The target is an antibiotic biosynthesis monooxygenase from Oceanidesulfovibrio.

Target sequence: MVMSDDAVIVLAMLTFKNGLPREVRDFLPELVAKTRAEAGCIRYVPHLPSENDSKLYFHEEWENATALEKHAASEHLKKFRELAAPHLVDGKSDVTLWRAIA

Starting nanobody, numbered sequentially along the chain: QVQLVESGGGLVQAGGTLKLSCAASGSILLLPEMAWYRQAPGKQRELVASINLYDGTYYADSVKGRFTISKDNAENTLYLRMNSLKPEDTAVYYCKATQYVRGRNYDYWGQGTQVTVSS

This is the structural model for those sequences.
């Protein structure tokens, strides 16, 4: 995969009160499939920690900010937010934007 | 290049409810985090609430349980629903957005909307 100067990397960590909720886990395949089908989606991978299901970590890469903006407005991400938000510790998550340095 | 316009402020009795809106317009590419701040007379501007891409939220302890932040990503509009208002909530409320453009973050502020809570 060729890196672009316009590429946007998203690292997002969601921490859940009582482990990964079943409704979130059940929706993840649809979220991933629909997101990877979006124009400009280079990478979209949710991860669990190796030993538990207390956190969900997204590693995302988008061709440019416009692609990420369209993703942010998508129906599948809207549904994910609705399913996940009630289960977050203190309603919090850590979402940051990055660029590749090498 | 991004303009933020707050609305929904006003005068309300203690115990009342207000809903603030912040419409973002202009050359908008990506607003990964939006927030409400407030500034009471003689005090420094303080963070009230913020919301991120996955609807992760933060609330200042003074408003937790009474205020709810939300956003409409399709319309780039930020909201603050304020319930059980107290005189100490009296302040000018400001919308802040961080825009991401080509590896740089730019902060934008609205002009503010006055909220006055009477006893």
């Amino acid at each position: 995969m060729v890196m672009s100067d316009d590429a946007v990397i998203v690292l997002a960590m969601l921490t859940f009160k009582n482990g990964l909720p079943r409704e979130v886990r059940d929706f993840l395949p649809e979220l991933v499939a629909k997101t990877r089908a979006e124009a400009g989606c280079i990478r979209y991978v949710p991860h669990l920690p190796s030993e538990n299901d207390s956190k969900l970590y997204f590693h995302e890469e988008w061709e440019n900010a416009t692609a990420l903006e369209k993703h942010a407005a998508s129906e599948h991400l809207k549904k994910f937010r609705e399913l996940a938000a009630p289960h977050l510790v203190d309603g919090k998550s850590d979402v940051t934007l990055w660029r590749a340095i090498a | 290049q991004v303009q933020l316009v707050e609305s929904g402020g006003g005068l309300v009795q203690a115990g009342g409810t207000l809903k603030l809106s912040c419409a973002a317009s202009g050359s908008i590419l990506l607003l990964p985090e939006m927030a409400w701040y407030r500034q009471a007379p003689g005090k420094q501007r303080e963070l009230v609430a913020s919301i991120n891409l996955y609807d992760g939220t933060y609330y200042a302890d003074s408003v937790k349980g009474r205020f709810t932040i939300s956003k409409d990503n399709a319309e780039n509009t930020l909201y603050l629903r304020m319930n059980s208002l107290k005189p100490e909530d009296t302040a000018v409320y400001y919308c802040k957005a961080t825009q991401y453009v080509r590896g740089r973050n730019y902060d934008y502020w609205g002009q503010g909307t006055q909220v006055t809570v009477s006893s």

All structures and changes in binding described here are computed predictions, not laboratory measurements.

## Step 1

L29->Y + L53->G + R102->N alters each CDR of the starting nanobody, which has no reliable pose and so no assignable contacts. The combination is predicted to be damaging. The variant also fails to settle on the target, leaving no contacts to explain the result.

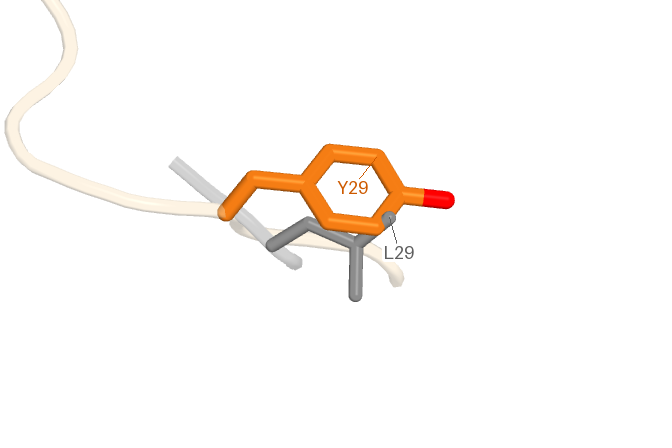
L29->Y in an overlay, with the old side chain gray and the new one orange; target residues, blue in these close-ups, are too distant to appear. In every panel, a dashed line is a polar contact in that particular model; the text goes by what most predictions agree on, which may be fewer bonds.

## Step 2

L29->I + Y58->K + Y100->Q again changes each CDR of the unplaced starting sequence. It is predicted to be highly advantageous and becomes the working design. A defined pose emerges, with I29 against target E69, K58 against target G91, and Q100 on target V8 and L97. Trading bulky tyrosines for flexible polar side chains may let the loops fit, though no substitution can be credited alone.

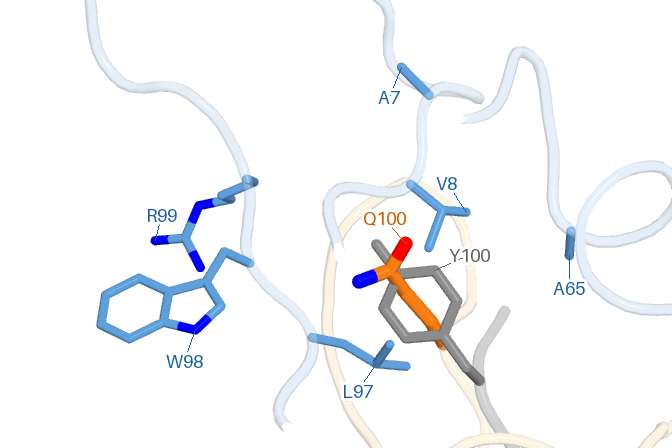
Y100->Q with target V8, L97 and W98.

## Step 3

I28->T + L30->F acts on CDR1, where I28 grazes target E69 and L30 has no lasting partner. The prediction is advantageous, and both substitutions are carried forward. T28 still only brushes target E69, and F30 just reaches target L68. Such light contacts do little to explain the gain.

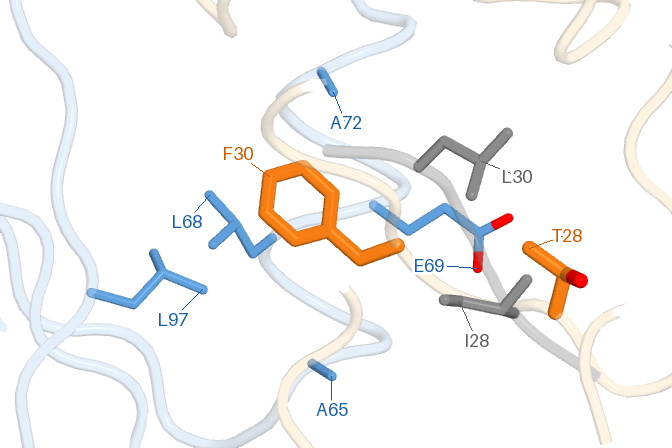
I28->T + L30->F with target A65, L68 and E69.

## Step 4

L53->E + Y54->R replaces the middle of CDR2. L53 rests on target A72, L77 and V95, and its backbone hydrogen-bonds to target R81. Y54 nestles among target A12, L14, F58, L77 and F80, hydrogen-bonding to target Y44 and E60. The pair is predicted to be severely damaging. No dependable pose remains, probably because burying charges in this largely hydrophobic pocket is costly.

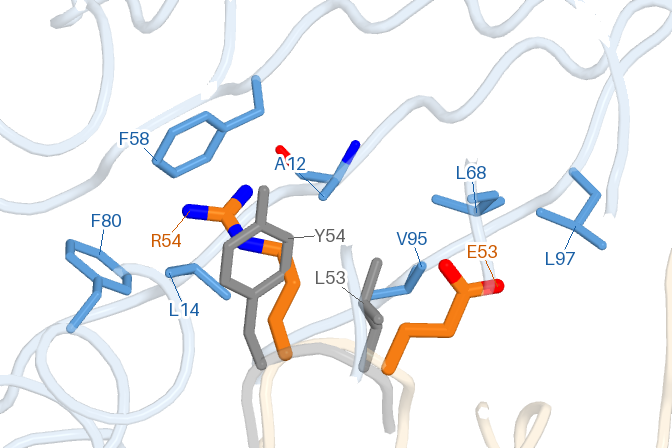
L53->E + Y54->R in an overlay with target A12, L14, F58 and F80.

## Step 5

In E33->S + Q100->Y, the CDR1 glutamate has no steady partner, while the CDR3 glutamine lies on target V8 and L97. This step is predicted to be damaging. Y100 keeps the same partners and S33 finds none, but L53 loses target L77 and R81, and Y54 loses target A12. The cost may lie in this disturbance of CDR2.

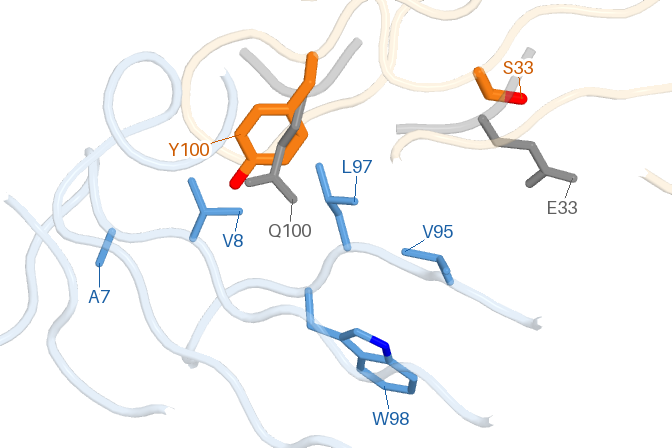
E33->S + Q100->Y with target V8, V95 and L97.

## Step 6

P32->A + G56->S changes a CDR1 proline resting on target L97 and a CDR2 glycine skimming target L88 and S93. Together they are predicted to be damaging. A32 retains target L97, S56 hydrogen-bonds to target S93, and R102 gains a salt bridge to target D6. These contacts look favorable and do not explain the loss; perhaps the loop needs glycine's backbone freedom at 56.

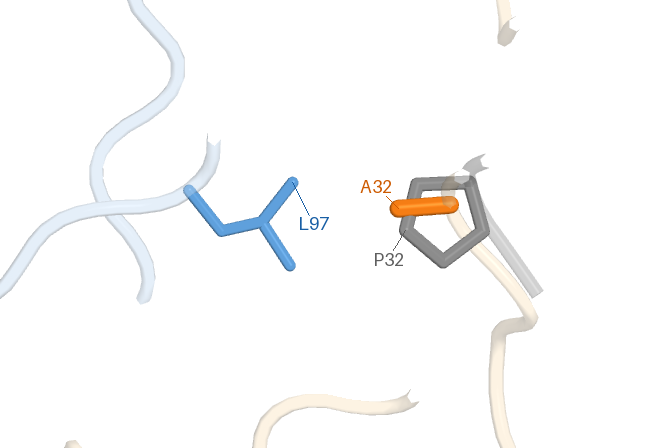
P32->A with target L97.

## Step 7

T28->D + Y59->M + R102->E touches all the CDRs. T28 brushes target E69, the Y59 backbone hydrogen-bonds to target D90, and R102 lies loosely by target D5 and D6. A strongly damaging effect is predicted. D28 and M59 hold no stable contacts, E102 sits near the like charge of target D6, and Y54 loses target L14 and Y44. Adding acids beside acidic target residues plausibly contributes.

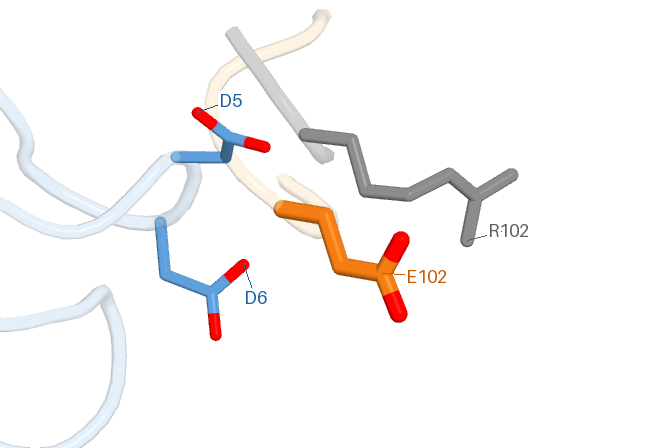
R102->E with target D5 and D6.

## Step 8

P32->F + Y59->W + G103->A enlarges residues that respectively touch target L97, bond through the backbone to target D90, and graze target D5 and R99. The set is predicted to be very damaging. None of the new residues keeps a steady contact, and the pose moves, taking L53 away from target A72, L77 and R81. The added bulk may not fit the earlier arrangement.

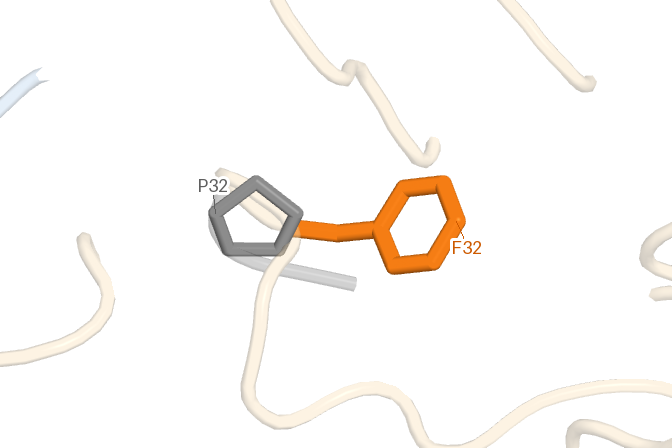
P32->F in an overlay, with no target residue near enough to draw.

## Step 9

L53->A + G103->P trims the leucine lying on target A72, L77 and V95 and stiffens CDR3 where it skims target D5 and R99. The predicted result is heavily damaging. In a shifted pose, A53 keeps the backbone bond to target R81 but none of the packing, P103 has no partner, and Y54 loses target Y44. Alanine is probably too short for this patch, although the proline may share the blame.

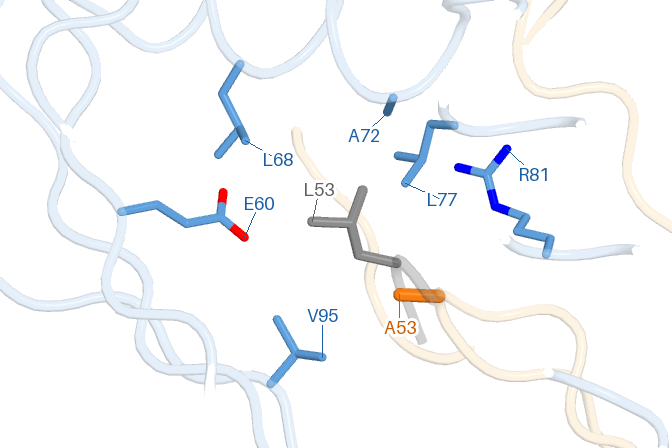
L53->A with target A72, L77, R81 and V95.

## Step 10

T28->Q + Y54->R exchanges a threonine at the edge of target E69 and the tyrosine in the pocket around target F58 and F80. It is predicted to be severely damaging. As in step 4, the nanobody has no trustworthy placement. The shared arginine is the likely cause: even with target E60 available as a counter-charge, it is a poor substitute for a ring among nonpolar walls.

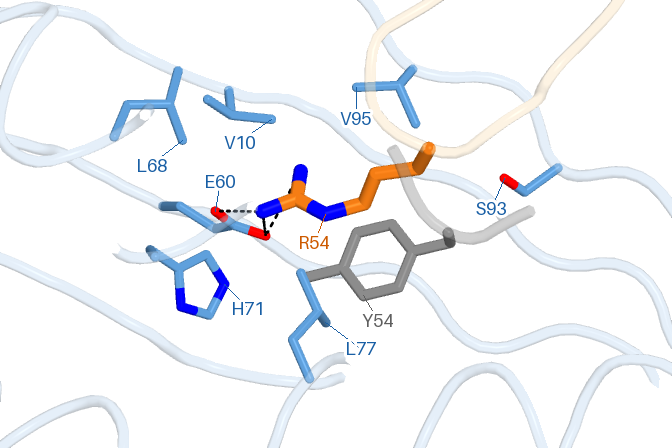
Y54->R with target V10, E60, L68 and L77.

## Step 11

Y54->F + R102->T removes the hydroxyl from the tyrosine that hydrogen-bonds to target Y44 and E60, along with an arginine in faint contact with target D5 and D6. This pair is predicted to be strongly damaging. The pose becomes uncertain although the ring survives. That suggests the pocket needs the hydroxyl to satisfy its polar groups, but the change at 102 cannot be ruled out.

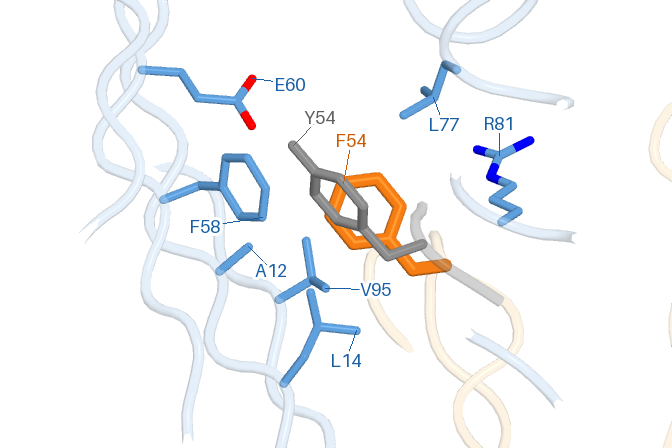
Y54->F with target L14, F58, E60 and L77.

## Step 12

N52->T + D55->F flanks the L53 and Y54 pair. N52 leans on target V95, and D55 lies against target R81 in a salt bridge. The prediction is highly damaging, and no clear pose is found. Phenylalanine cannot pair with the arginine's charge, and a branched threonine may distort the CDR2 turn.

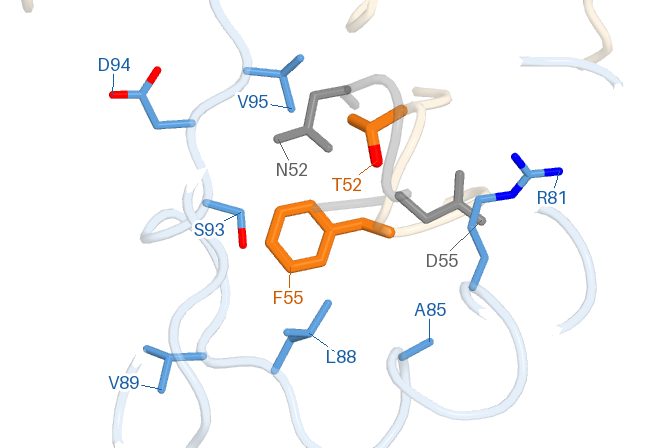
N52->T + D55->F with target R81, S93 and V95.

## Step 13

With I29->S + F30->L + N105->Y, the outgoing residues respectively rest on target E69, graze target L68 and graze target L97. The trio is predicted to be very damaging. Each newcomer finds partners: S29 hydrogen-bonds to target E69, L30 meets target A65, L68, E69 and L97, and Y105 bonds to the target L97 backbone. However, the pose shifts, L53 loses target L77 and R81, and Y54 loses target L14. Gains at the rim apparently cannot repay losses in the pocket.

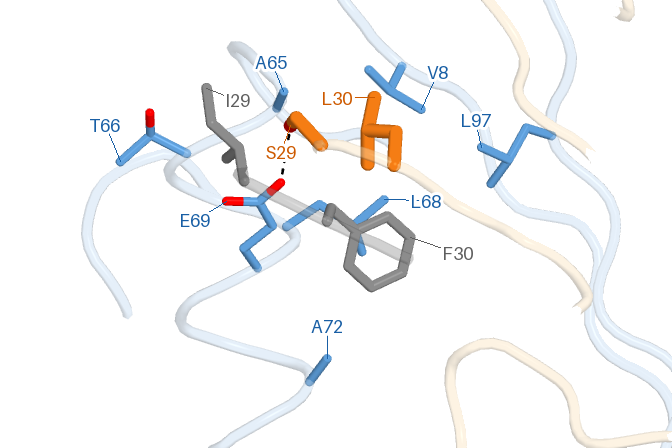
I29->S + F30->L with target A65, L68, E69 and L97.

## Step 14

I29->F + L53->I swaps hydrophobic side chains, one on target E69 and the other spanning target A72, L77 and V95. A strongly damaging outcome is predicted. The nanobody moves, F29 finds no lasting contact, and I53 reaches only target L68 and A72. Y54 loses target A12, L14 and Y44. Shape seems to matter beyond hydrophobicity, since isoleucine branches nearer the backbone than leucine, though F29 could also drive the shift.

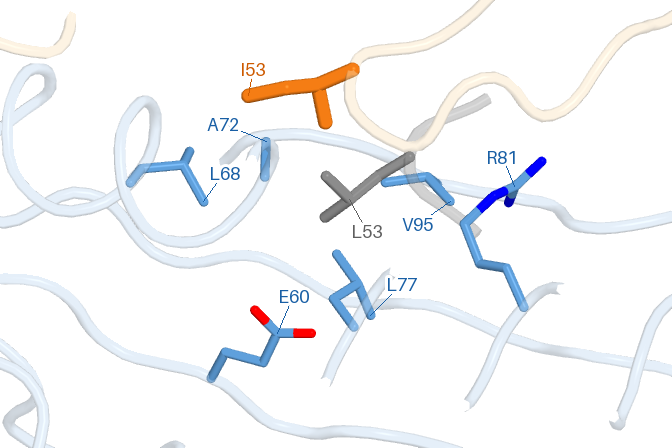
L53->I with target L68, A72, L77 and V95.

## Step 15

D55->A + K58->S takes charges out of CDR2, where D55 pairs with target R81 and K58 lies along target G91. This is predicted to be heavily damaging. A55 still touches target R81 without a salt bridge, and S58 loses contact. L53 also slips from target L77, and Y54 from target L14 and Y44, suggesting that the charged neighbors help seat them.

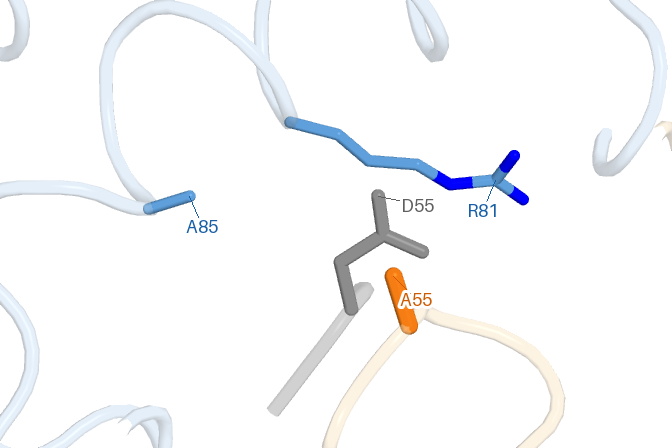
D55->A with target R81 and A85.

## Step 16

L53->R + Y54->N replaces the leucine on target A72, L77 and V95 and the tyrosine reaching target Y44 and E60. The substitutions are predicted to be severely damaging, and the model cannot place the variant reliably. Arginine would bring positive charge near target R81, while asparagine is probably too short and polar to fill the pocket.

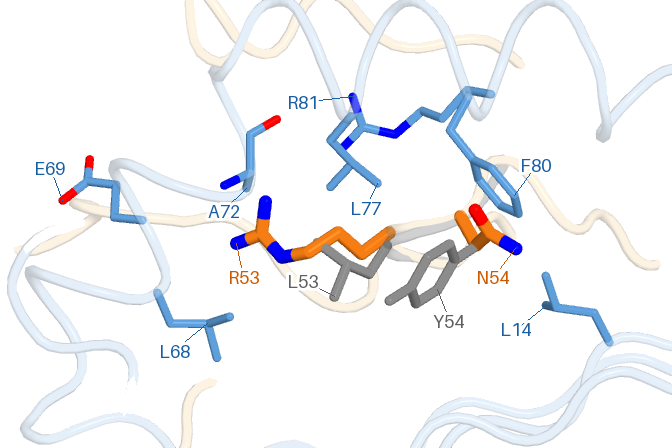
L53->R + Y54->N in an overlay with target L14, L77, F80 and R81.

## Step 17

F30->G + P32->A shrinks CDR1, where F30 only brushes target L68 and P32 sits on target L97. The pair is predicted to be advantageous and enters the working design. G30 makes no steady contact, but A32 now touches target V95 as well as L97. L31 gains target A65 and E69, and K58 forms a salt bridge with target D94. A more flexible loop may let L31 settle against the helix. Since P32->A also appears in the damaging step 6, its value cannot be separated from the accompanying substitution.

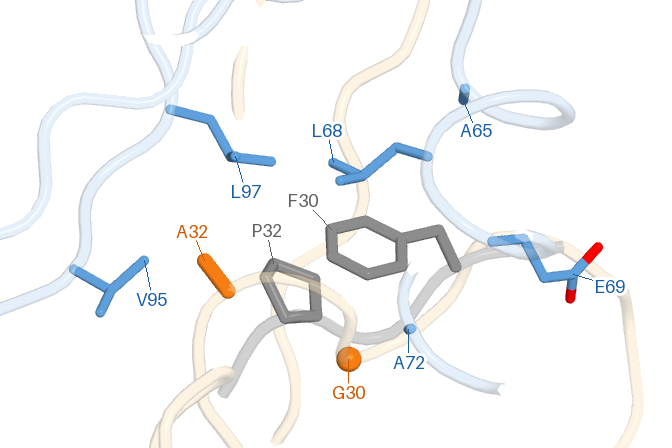
F30->G + P32->A with target A65, E69, V95 and L97.

## Step 18

A32->Y + D55->W + N105->S changes the alanine on target V95 and L97, the aspartate paired with target R81, and an asparagine now hydrogen-bonded to the target L97 backbone. The combination is predicted to be highly damaging. No credible pose survives. As in steps 8 and 12, a ring at 32 or 55 accompanies a large loss, consistent with crowding at 32 and a missing salt bridge at 55.

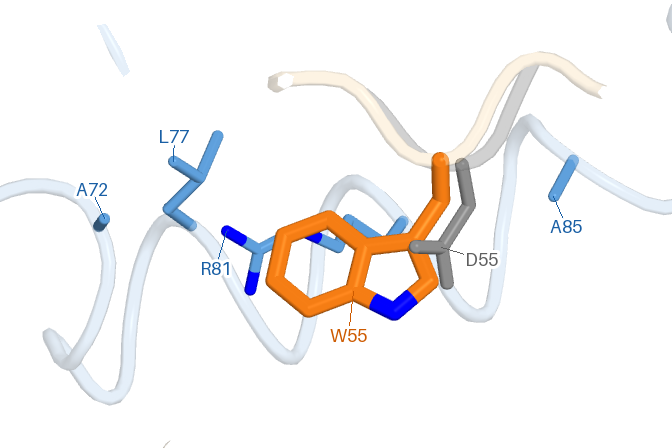
D55->W in an overlay with target L77, R81 and A85.

## Step 19

L31->F + L53->W + N105->K replaces leucines on target A65, L68 and E69 and on target A72, L77 and V95, plus the asparagine bonded to target L97. It is predicted to be strongly damaging. W53 preserves the leucine's contacts, but F31 touches only target L68 and L97, and K105 has no steady partner. The pose shifts, pulling T28 from target A65 and E69 and A32 from target V95. The larger rings may lever CDR1 out of place.

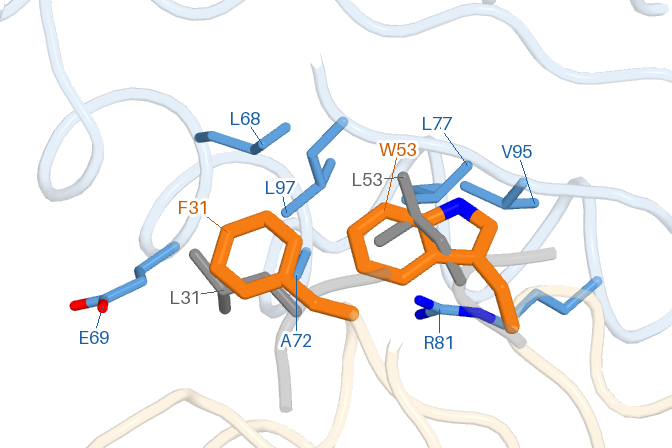
L31->F + L53->W with target L68, A72, L77 and L97.

## What the predictions favor

The best design overall comes from step 17. It carries I28->T + L29->I + L30->G + P32->A + Y58->K + Y100->Q and, with a confidently modelled interface, is predicted to be highly advantageous relative to the start.

Final sequence: QVQLVESGGGLVQAGGTLKLSCAASGSTIGLAEMAWYRQAPGKQRELVASINLYDGTKYADSVKGRFTISKDNAENTLYLRMNSLKPEDTAVYYCKATQQVRGRNYDYWGQGTQVTVSS

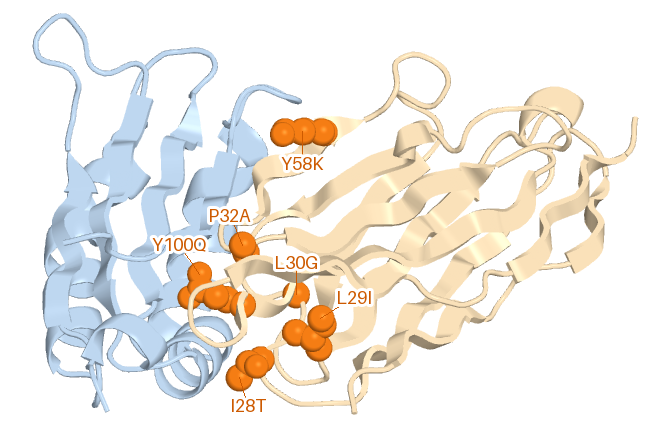
The final complex, with the target pale blue, the nanobody pale orange and side chains that differ from the start as orange spheres.

CDR2 carries the modelled interface. The predictions favor tyrosine at 54, with its ring in the hydrophobic pocket and its hydroxyl reaching target Y44 and E60. Beside it they favor leucine at 53 on target A72, L77 and V95, asparagine at 52, and aspartate at 55 opposite target R81. K58 pairs with target D94, while T57, Y59 and framework K64 hold target D90.

In CDR1, small residues at 30 and 32 go with L31 and T28 lying against target A65 and E69. In CDR3, Q100 covers target V8 and L97, N105 bonds to the target L97 backbone, and R102 and G103 engage target D5.

Because substitutions always come in groups, these preferences remain inferences. They argue against charges at 53 or 54, losing the hydroxyl at 54 or the acid at 55, rings at 32, and acids facing target D5, D6 or E69. Above all, they disfavor new rim contacts that come at the cost of unseating L53 and Y54.